The target, a DUF1161 domain-containing protein from Pseudomonadota: MKKVLFAAGLMALAGSTFAAAKDCETLKSEIDAKIQAKGASSYTLEIVDKGSVTDRQVVGTCDGGTKEIVYQRN

The starting antibody Fv: VH: QVQLVQSGAEVKKPGASVKVSCKASGYTFTSYAINWVRQAPGQGLEWMGLIIPNNGKTNYAQKLQGRVTMTTDTSTSTAYMELRSLRSDDTAVYYCAREGSDNTFDYWGQGTLVTVSS VL: DIQMTQSPSSLSASVGDRVTITCKASQNLIIGPGWYQQKPGKAPKRLIYSADNLASGVPSRFSGSGSGTEFTLTISNLQPEDFATYYCQQGQSNSSTFGQGTKLEIK

Co-folded model of the target and the binder:
């Protein structure tokens, strides 16, 4: 549970001019932590092709912009 | 350092087409989606659509479907937006912008003014 | 699609003031919006992402907050360079949408 300090500090470090795009499993873990810190419970995060899902919210984009993470309340 | 540099201003007549370029540097072009956003004089920002340079897939704003084509040339790290059948209400500054993993736009081109007048 | 409604449309304030700009989403946003500053003749500049994360190089007098359908951008200790137009933006649907903008003017 390092969301606040991780986001502030690591975003500065991860914001280097040559940082690679984030892979989907890493991004999914970060998003899961952020949603839990907002007090949400009982949800599913799924990695799908970008633009392929129209009935759920997009919470991240990953793997070279080709994938996205979608959220569904259980 | 990340830069998006767009082509110069254009003046067009109604019914013509315009193609705006956006050359990226300072990052791996195929790792981020490019979005296009326009702004009519004195108005707010309007999303037009996006292209994924990695695979060429696009997603267009519904109101522009059929009139817009977005493409990339990965060998030159350049994105393109073409708008056809121009009308006077297409007069705007057109921006390209890089989409981060958070689905916000972290870097923007300088903008390209397209004026459509009879 | 998800509509974003900003308020106020404009406001006047003095250097040193604290101002708040509100953005309301037409449906619940699980992560939340980006916020952008735009000066005349310039491209927008991102200030905030994911509702409350400060973008790199943005002064700490800018902050974002909110959840659900209501989100705010707060500018503390307003500086002369902060007089600009501000936009919120959602990227949590298939299309992105912006609020209509809030023009912040010097009093």
């Amino acid at each position: 549970m390092k969301k606040v300090l991780f986001a502030a500090g690591l975003m500065a470090l991860a914001g280097s001019t040559f940082a690679a795009a984030k892979d989907c499993e890493t991004l999914k873990s970060e998003i899961d932590a952020k949603i839990q810190a907002k007090g949400a419970s009982s949800y599913t995060l799924e990695i799908v092709d970008k633009g392929s899902v129209t009935d759920r919210q997009v919470v991240g984009t990953c793997d070279g912009g080709t994938k996205e993470i979608v959220y569904q309340r259980n | 350092q990340v830069q998006l540099v767009q082509s110069g201003a254009e003046v067009k007549k109604p019914g013509a087409s315009v193609k705006v370029s956006c050359k990226a540097s300072g990052y791996t072009f195929t790792s981020y989606a490019i979005n296009w956003v326009r702004q009519a004089p004195g108005q707010g920002l309007e999303w037009m659509g996006l292209i994924i340079p990695n695979n060429g897939k696009t997603n267009y704003a519904q109101k522009l479907q059929g009139r817009v084509t977005m493409t990339t040339d990965t060998s030159t790290s350049t994105a393109y937006m073409e708008l056809r059948s121009l009308r006077s209400d297409d007069t705007a500054v057109y921006y390209c912008a890089r989409e981060g993993s958070d689905n916000t736009f972290d870097y923007w081109g300088q903008g390209t003014l397209v004026t459509v007048s009879s | 699609d998800i509509q974003m409604t900003q308020s106020p449309s404009s406001l006047s304030a003095s250097v040193g003031d604290r101002v708040t700009i509100t953005c309301k989403a037409s449906q619940n946003l699980i992560i939340g919006p980006g916020w952008y500053q735009q000066k005349p003749g310039k491209a927008p500049k991102r200030l905030i992402y994911s509702a409350d994360n400060l973008a790199s190089g943005v002064p700490s007098r800018f902050s974002g907050s909110g959840s659900g359908t209501e989100f705010t951008l707060t500018i503390s200790n307003l500086q002369p360079e902060d007089f600009a137009t501000y936009y919120c933006q959602q990227g949590q649907s298939n299309s992105s949408t912006f609020g209509q903008g809030t023009k912040l003017e010097i009093k």

The site spans a helical face (L27 to K38), a strand (Q57 to C62) with E68 and Y71 nearby, and loops around A21, K50 and G65. Binder residues carry HC or LC, for heavy or light chain, and are numbered sequentially along each; unprefixed residues are the target's. Every structure and outcome here is computed, not measured. Each mutant is compared with the reference, the best design so far.

Q: Is the target predicted to be bound less tightly after HC S101→K, LC N28→D and LC N94→Q?

A: Yes, far less tightly, with no reliable pose. In the reference, HC S101 (CDR-H3) touches L27 and pairs backbones with T61, LC N28 (CDR-L1) hydrogen-bonds to Q57 through its backbone, and LC N94 (CDR-L3) is peripheral. No single substitution can be blamed.

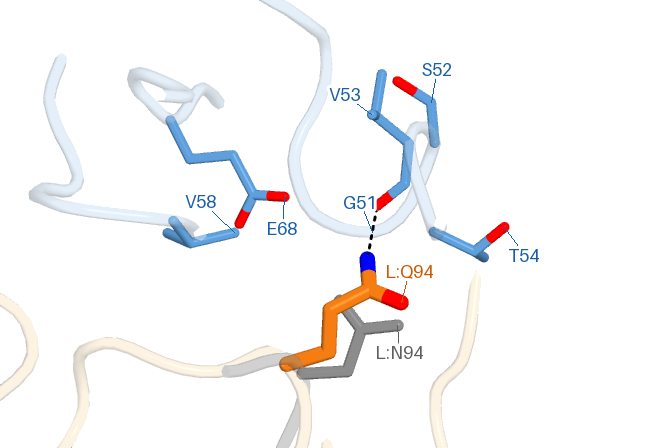
LC N94→Q near G51, V53 and T54, with old side chains gray, new ones orange and target residues blue. Each close-up shows one of several predicted models, with close polar atoms joined by dashes; only those that persist from model to model count as bonds in the text.

Q: Do HC I52→K and HC G100→N tend to improve or spoil modelled binding?

A: They spoil it badly, leaving the pose uncertain. HC I52 (CDR-H2) rests against K50 and T66, so a lysine there might repel K50. HC G100 (CDR-H3), which grazes T61, may also lack room for a side chain.

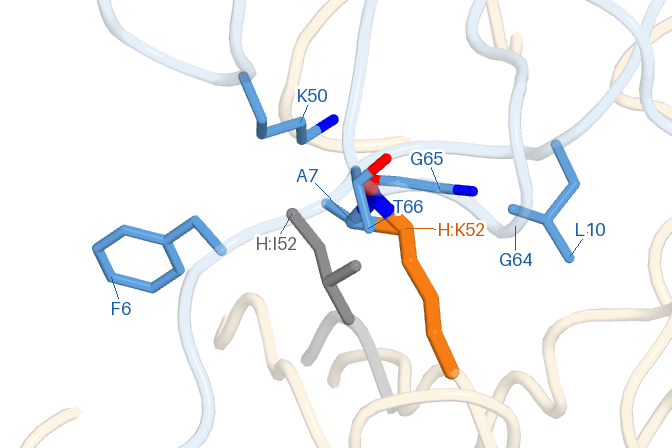
HC I52→K near K50, G65 and T66.

Q: Would you estimate that HC S31→D with LC N94→D improves, impairs or maintains binding?

A: It likely impairs it greatly. HC residue 31 (CDR-H1) still only skims the G64 loop, while LC D94 settles against T54. These contacts do not explain the drop.

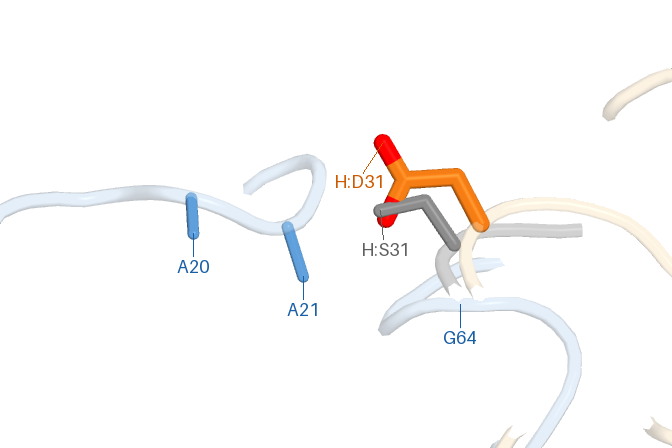
HC S31→D near A20, A21 and G64.

Q: Do LC I31→L and LC S93→I make a weaker predicted binder?

A: No, a stronger one, and it becomes the reference. LC L31 (CDR-L1) keeps V59 but leaves K34, which also loses its salt bridge to LC D52. LC I93 (CDR-L3) lies against Q57, where serine merely brushed V58, and LC Q92 gains a hydrogen bond to the V58 backbone. A closer fit along the strand may outweigh the lost bridge.

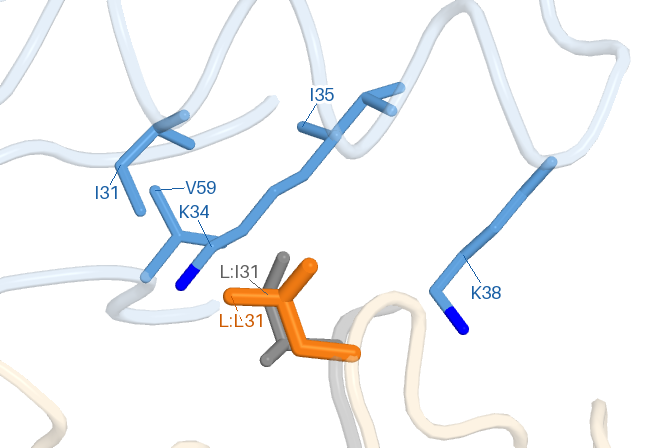
LC I31→L among target K34, I35 and V59.

Q: Does the mutant with HC I52→N and HC N103→Q show enhanced computed affinity?

A: No, sharply diminished, and it cannot be placed reliably. Asparagine removes a hydrophobic surface from beside K50, G65 and T66. Glutamine may be too long to reproduce the hydrogen bonds from HC N103 (CDR-H3) to T61 and the G60 backbone.

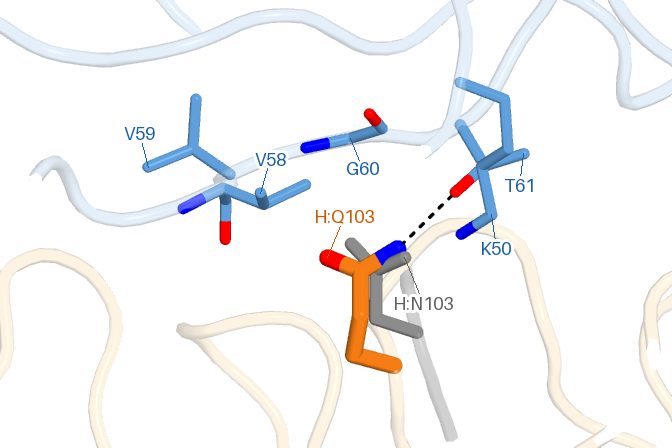
HC N103→Q near G60 and T61.

Q: With LC S50→D and LC I93→L, would predicted binding suffer?

A: Yes, it would. LC D50 (CDR-L2) turns a faint contact with K34 into a salt bridge, but LC L93 leaves Q57, and LC Q92 loses hydrogen bonds to Q57 and V58. Again, the strand seems to matter more than a bridge to K34.

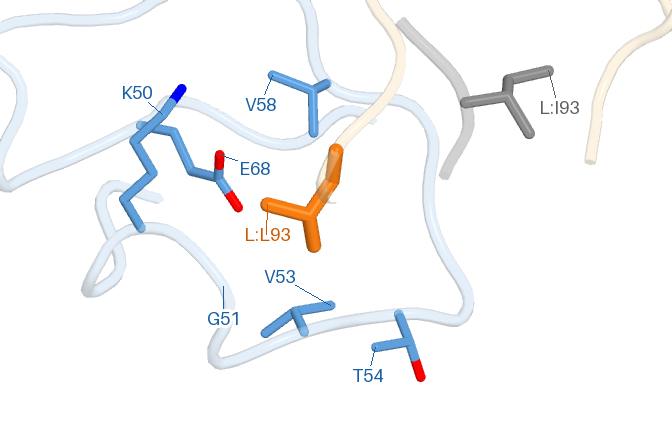
LC I93→L near T54 and V58, with the old binder laid onto the new pose.

Q: Should we expect a looser hold after LC I30→F and LC G91→R?

A: Yes, much looser. LC F30 (CDR-L1) keeps Y71 and its backbone bond to Q57 but loses I35. LC R91 (CDR-L3), replacing a glycine that skimmed V58, bridges to E68 close to the like-charged K50. LC Q92 loses its bonds to the strand, perhaps because the added bulk displaces it.

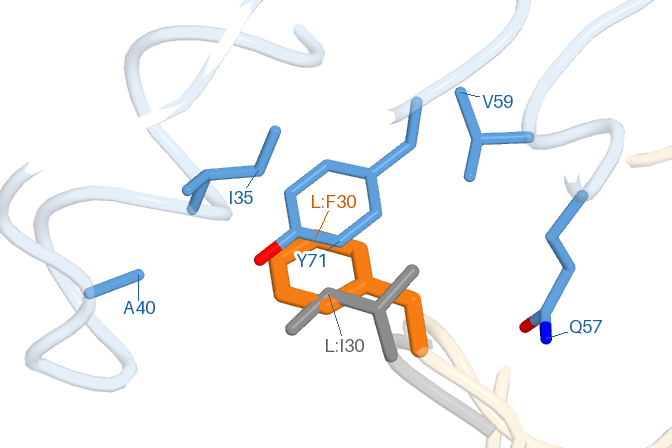
LC I30→F near I35, Q57 and Y71.

Q: Can you tell me whether HC A33→P with LC G91→N helps or hurts in the model?

A: It helps, giving a new reference. HC A33 (CDR-H1) hardly reached K50, whereas proline nestles against K50, T61 and G65, plausibly filling a gap with its compact ring. LC N91 still just grazes V58, and LC I30 adds packing against Q57.

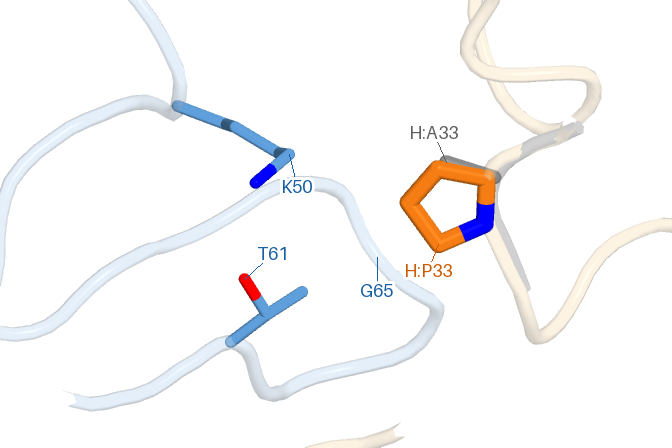
HC A33→P among K50, T61 and G65.

Q: What is your estimate for HC N55→P, HC S101→Q and LC N53→R?

A: They likely impair binding severely, and no dependable pose emerges. Proline could distort CDR-H2 near T66, and glutamine could crowd the backbone pairing with T61. In CDR-L2, arginine puts a positive charge where LC N53 hydrogen-bonded to K34.

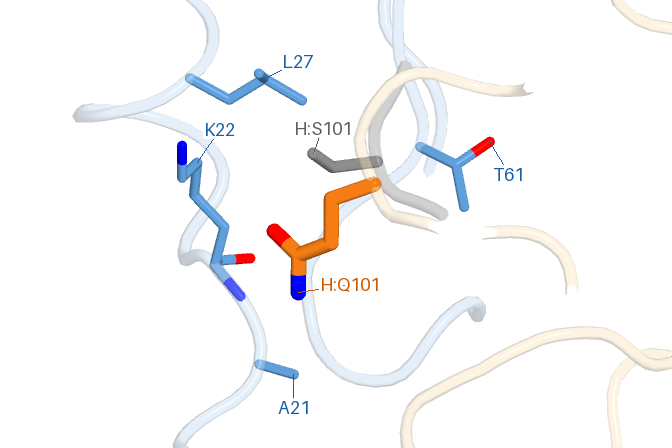
HC S101→Q near L27 and T61, with the mutant laid onto the earlier pose.

Q: Do HC S31→T, HC P33→Y and HC N103→S weaken the binder in the prediction?

A: Yes, greatly, and its placement is uncertain. HC S31 had been pairing backbones with G65. Tyrosine may overfill the proline's niche, and serine may fall short of G60 and T61.

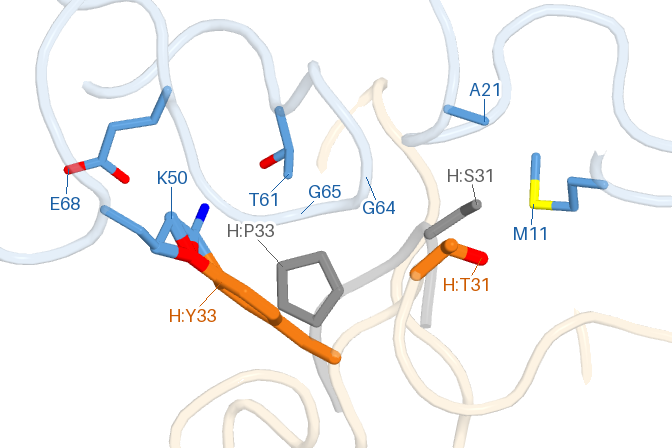
HC P33→Y and HC S31→T near A21, K50, T61 and G65.

Q: Is modelled affinity enhanced by HC E99→R, HC S101→L and LC N28→W?

A: No, it is heavily diminished, without a trustworthy pose. HC E99 (CDR-H3) forms a salt bridge with K50 and a hydrogen bond with T61, so reversing its charge could cause repulsion. The other substitutions add bulk beside backbone bonds to T61 and Q57.

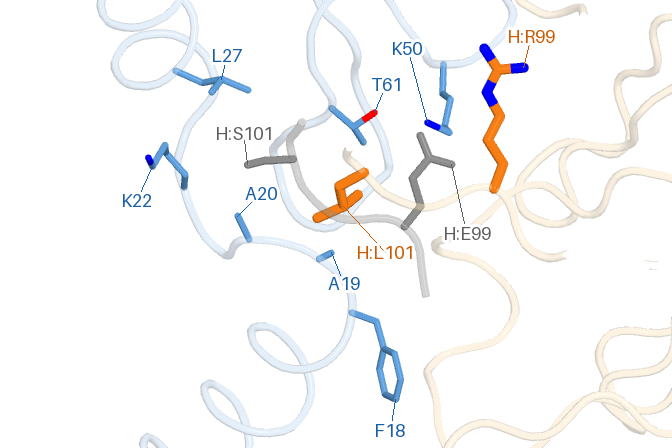
HC S101→L and HC E99→R near L27, K50 and T61.

Q: If LC L29→V and LC L31→R were made, would computed binding suffer?

A: Yes, considerably. LC residue 29 (CDR-L1) remains marginal to Q57. LC R31 keeps V59, bonds to its backbone and reaches target I31, but brings positive charge close to K34, a plausible penalty. LC N53 loses its bond to K34, and LC Q92 a bond to V58.

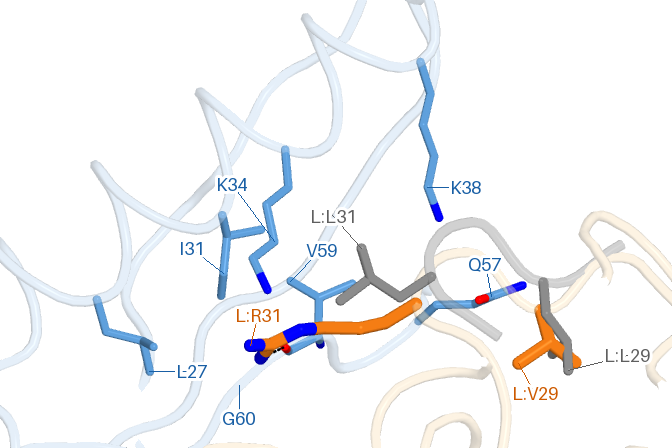
LC L31→R and LC L29→V near K34, Q57 and V59.

Q: Is the target predicted to be held less tightly after HC S31→N, HC S101→N and LC N91→R?

A: No, more tightly, so this becomes the reference. HC N31 trades G65 for hydrogen bonds to the backbone of A19, A20 and A21. HC N101 keeps the earlier contacts, adding K22 and further bonding to the T61 backbone. Short amides seem to suit this exposed backbone, though HC P33 loses K50 and T61. LC R91 meets V58 and bridges to E68, still near K50. It also appeared in the poor LC F30 mutant, so its own contribution is unclear.

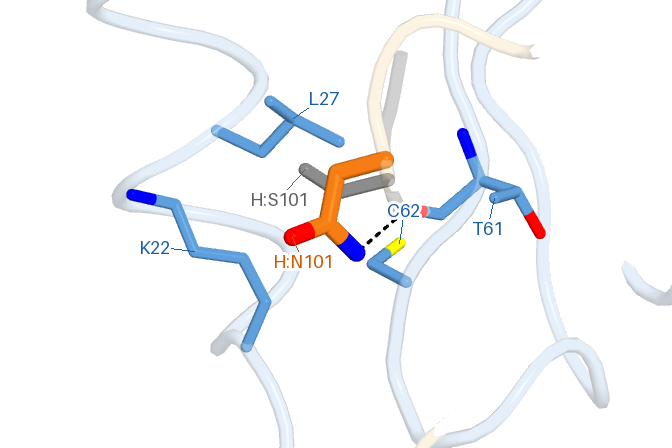
HC S101→N near K22, L27 and T61.

Q: Do HC N101→S, HC N103→G and LC L31→I tend to improve or spoil predicted binding?

A: They tend to spoil it. Serine gives up K22 and the added T61 bond, while glycine lets go of G60. LC I31 swaps K38 for K34 and I35, and the salt bridges from LC D52 to K38 and LC R91 to E68 disappear.

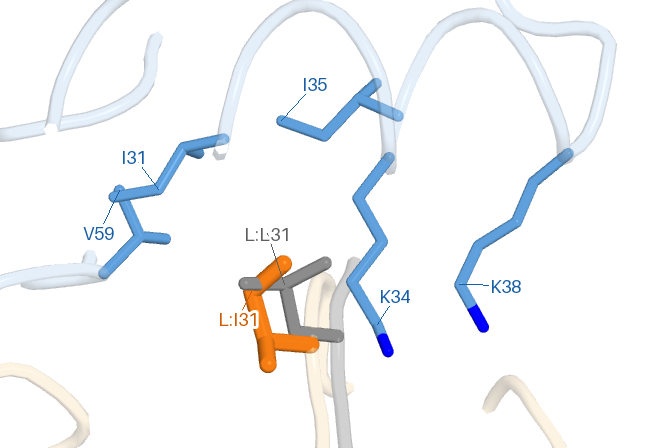
LC L31→I near K34, I35, K38 and V59.

Q: Would you expect HC N103→T with LC R91→L to improve, impair or maintain binding?

A: It likely maintains it, and the reference stays. Threonine still touches G60, without the hydrogen bond. Leucine loses both the E68 bridge and the like charge beside K50, which may roughly cancel. Renewed heavy-chain contacts with T61 and T66 could also compensate.

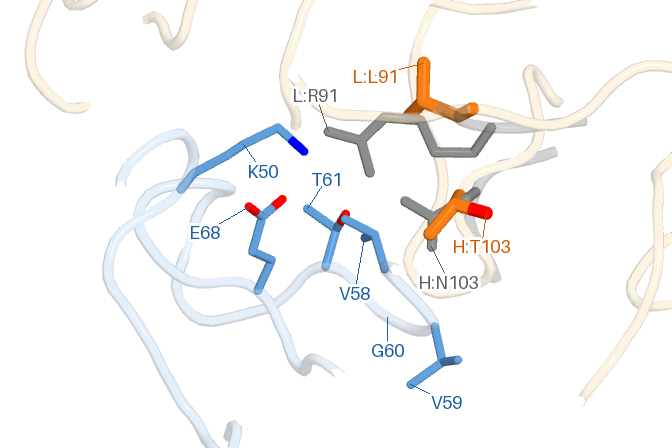
HC N103→T and LC R91→L near K50, G60 and E68.

Q: Do HC G26→F and LC N28→T make a weaker binder in the model?

A: No, binding is about unchanged, and the reference stays. HC G26 (CDR-H1) only brushed F18, and phenylalanine finds no lasting partner. LC T28 keeps the Q57 bond, which uses the binder's backbone.

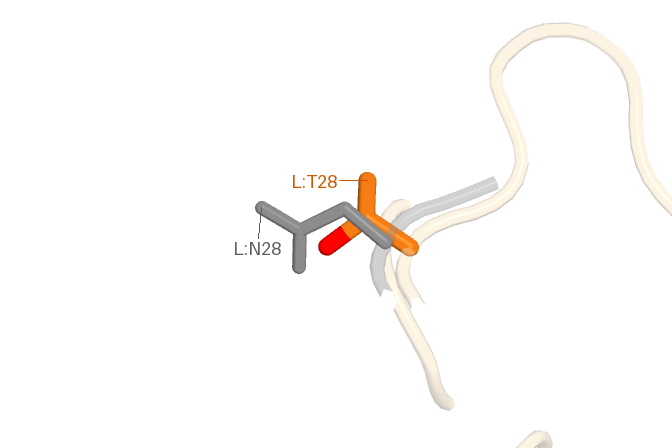
LC N28→T, with no target residue close enough to draw.

The best design carries HC S31→N, HC A33→P, HC S101→N, LC I31→L, LC G91→R and LC S93→I. It is predicted to bind far better than the start, with a confidently modelled interface.

Its sequence: VH: QVQLVQSGAEVKKPGASVKVSCKASGYTFTNYPINWVRQAPGQGLEWMGLIIPNNGKTNYAQKLQGRVTMTTDTSTSTAYMELRSLRSDDTAVYYCAREGNDNTFDYWGQGTLVTVSS VL: DIQMTQSPSSLSASVGDRVTITCKASQNLILGPGWYQQKPGKAPKRLIYSADNLASGVPSRFSGSGSGTEFTLTISNLQPEDFATYYCQQRQINSSTFGQGTKLEIK

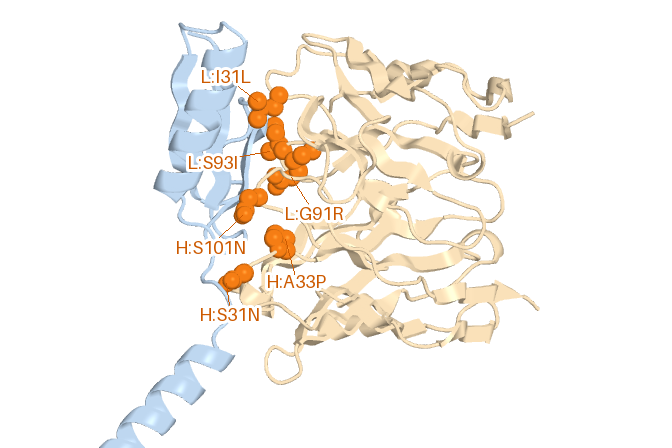
The final complex, target pale blue and binder pale orange, with side chains that differ from the start as orange spheres.

What does this target want? Since substitutions always come in groups, each preference is an inference. The predictions favor a close fit along the Q57 to T61 strand, with asparagine at HC 101 bonding to T61 and asparagine or threonine at HC 103 against G60. They favor asparagine at HC 31 for the A19 to A21 backbone, a compact proline at HC 33, and isoleucine at HC 52 beside K50. On the light chain, aliphatic side chains suit LC 30 (I35, Y71), LC 31 (K38, V59) and LC 93 (T54), while the E68 bridge from LC 91 appears optional.

The predictions disfavor positive charge at HC 52, HC 99 and LC 31, near target lysines, along with long side chains at HC 101 and HC 103, aromatic bulk at HC 33 and LC 30, and salt bridges gained at the expense of the strand.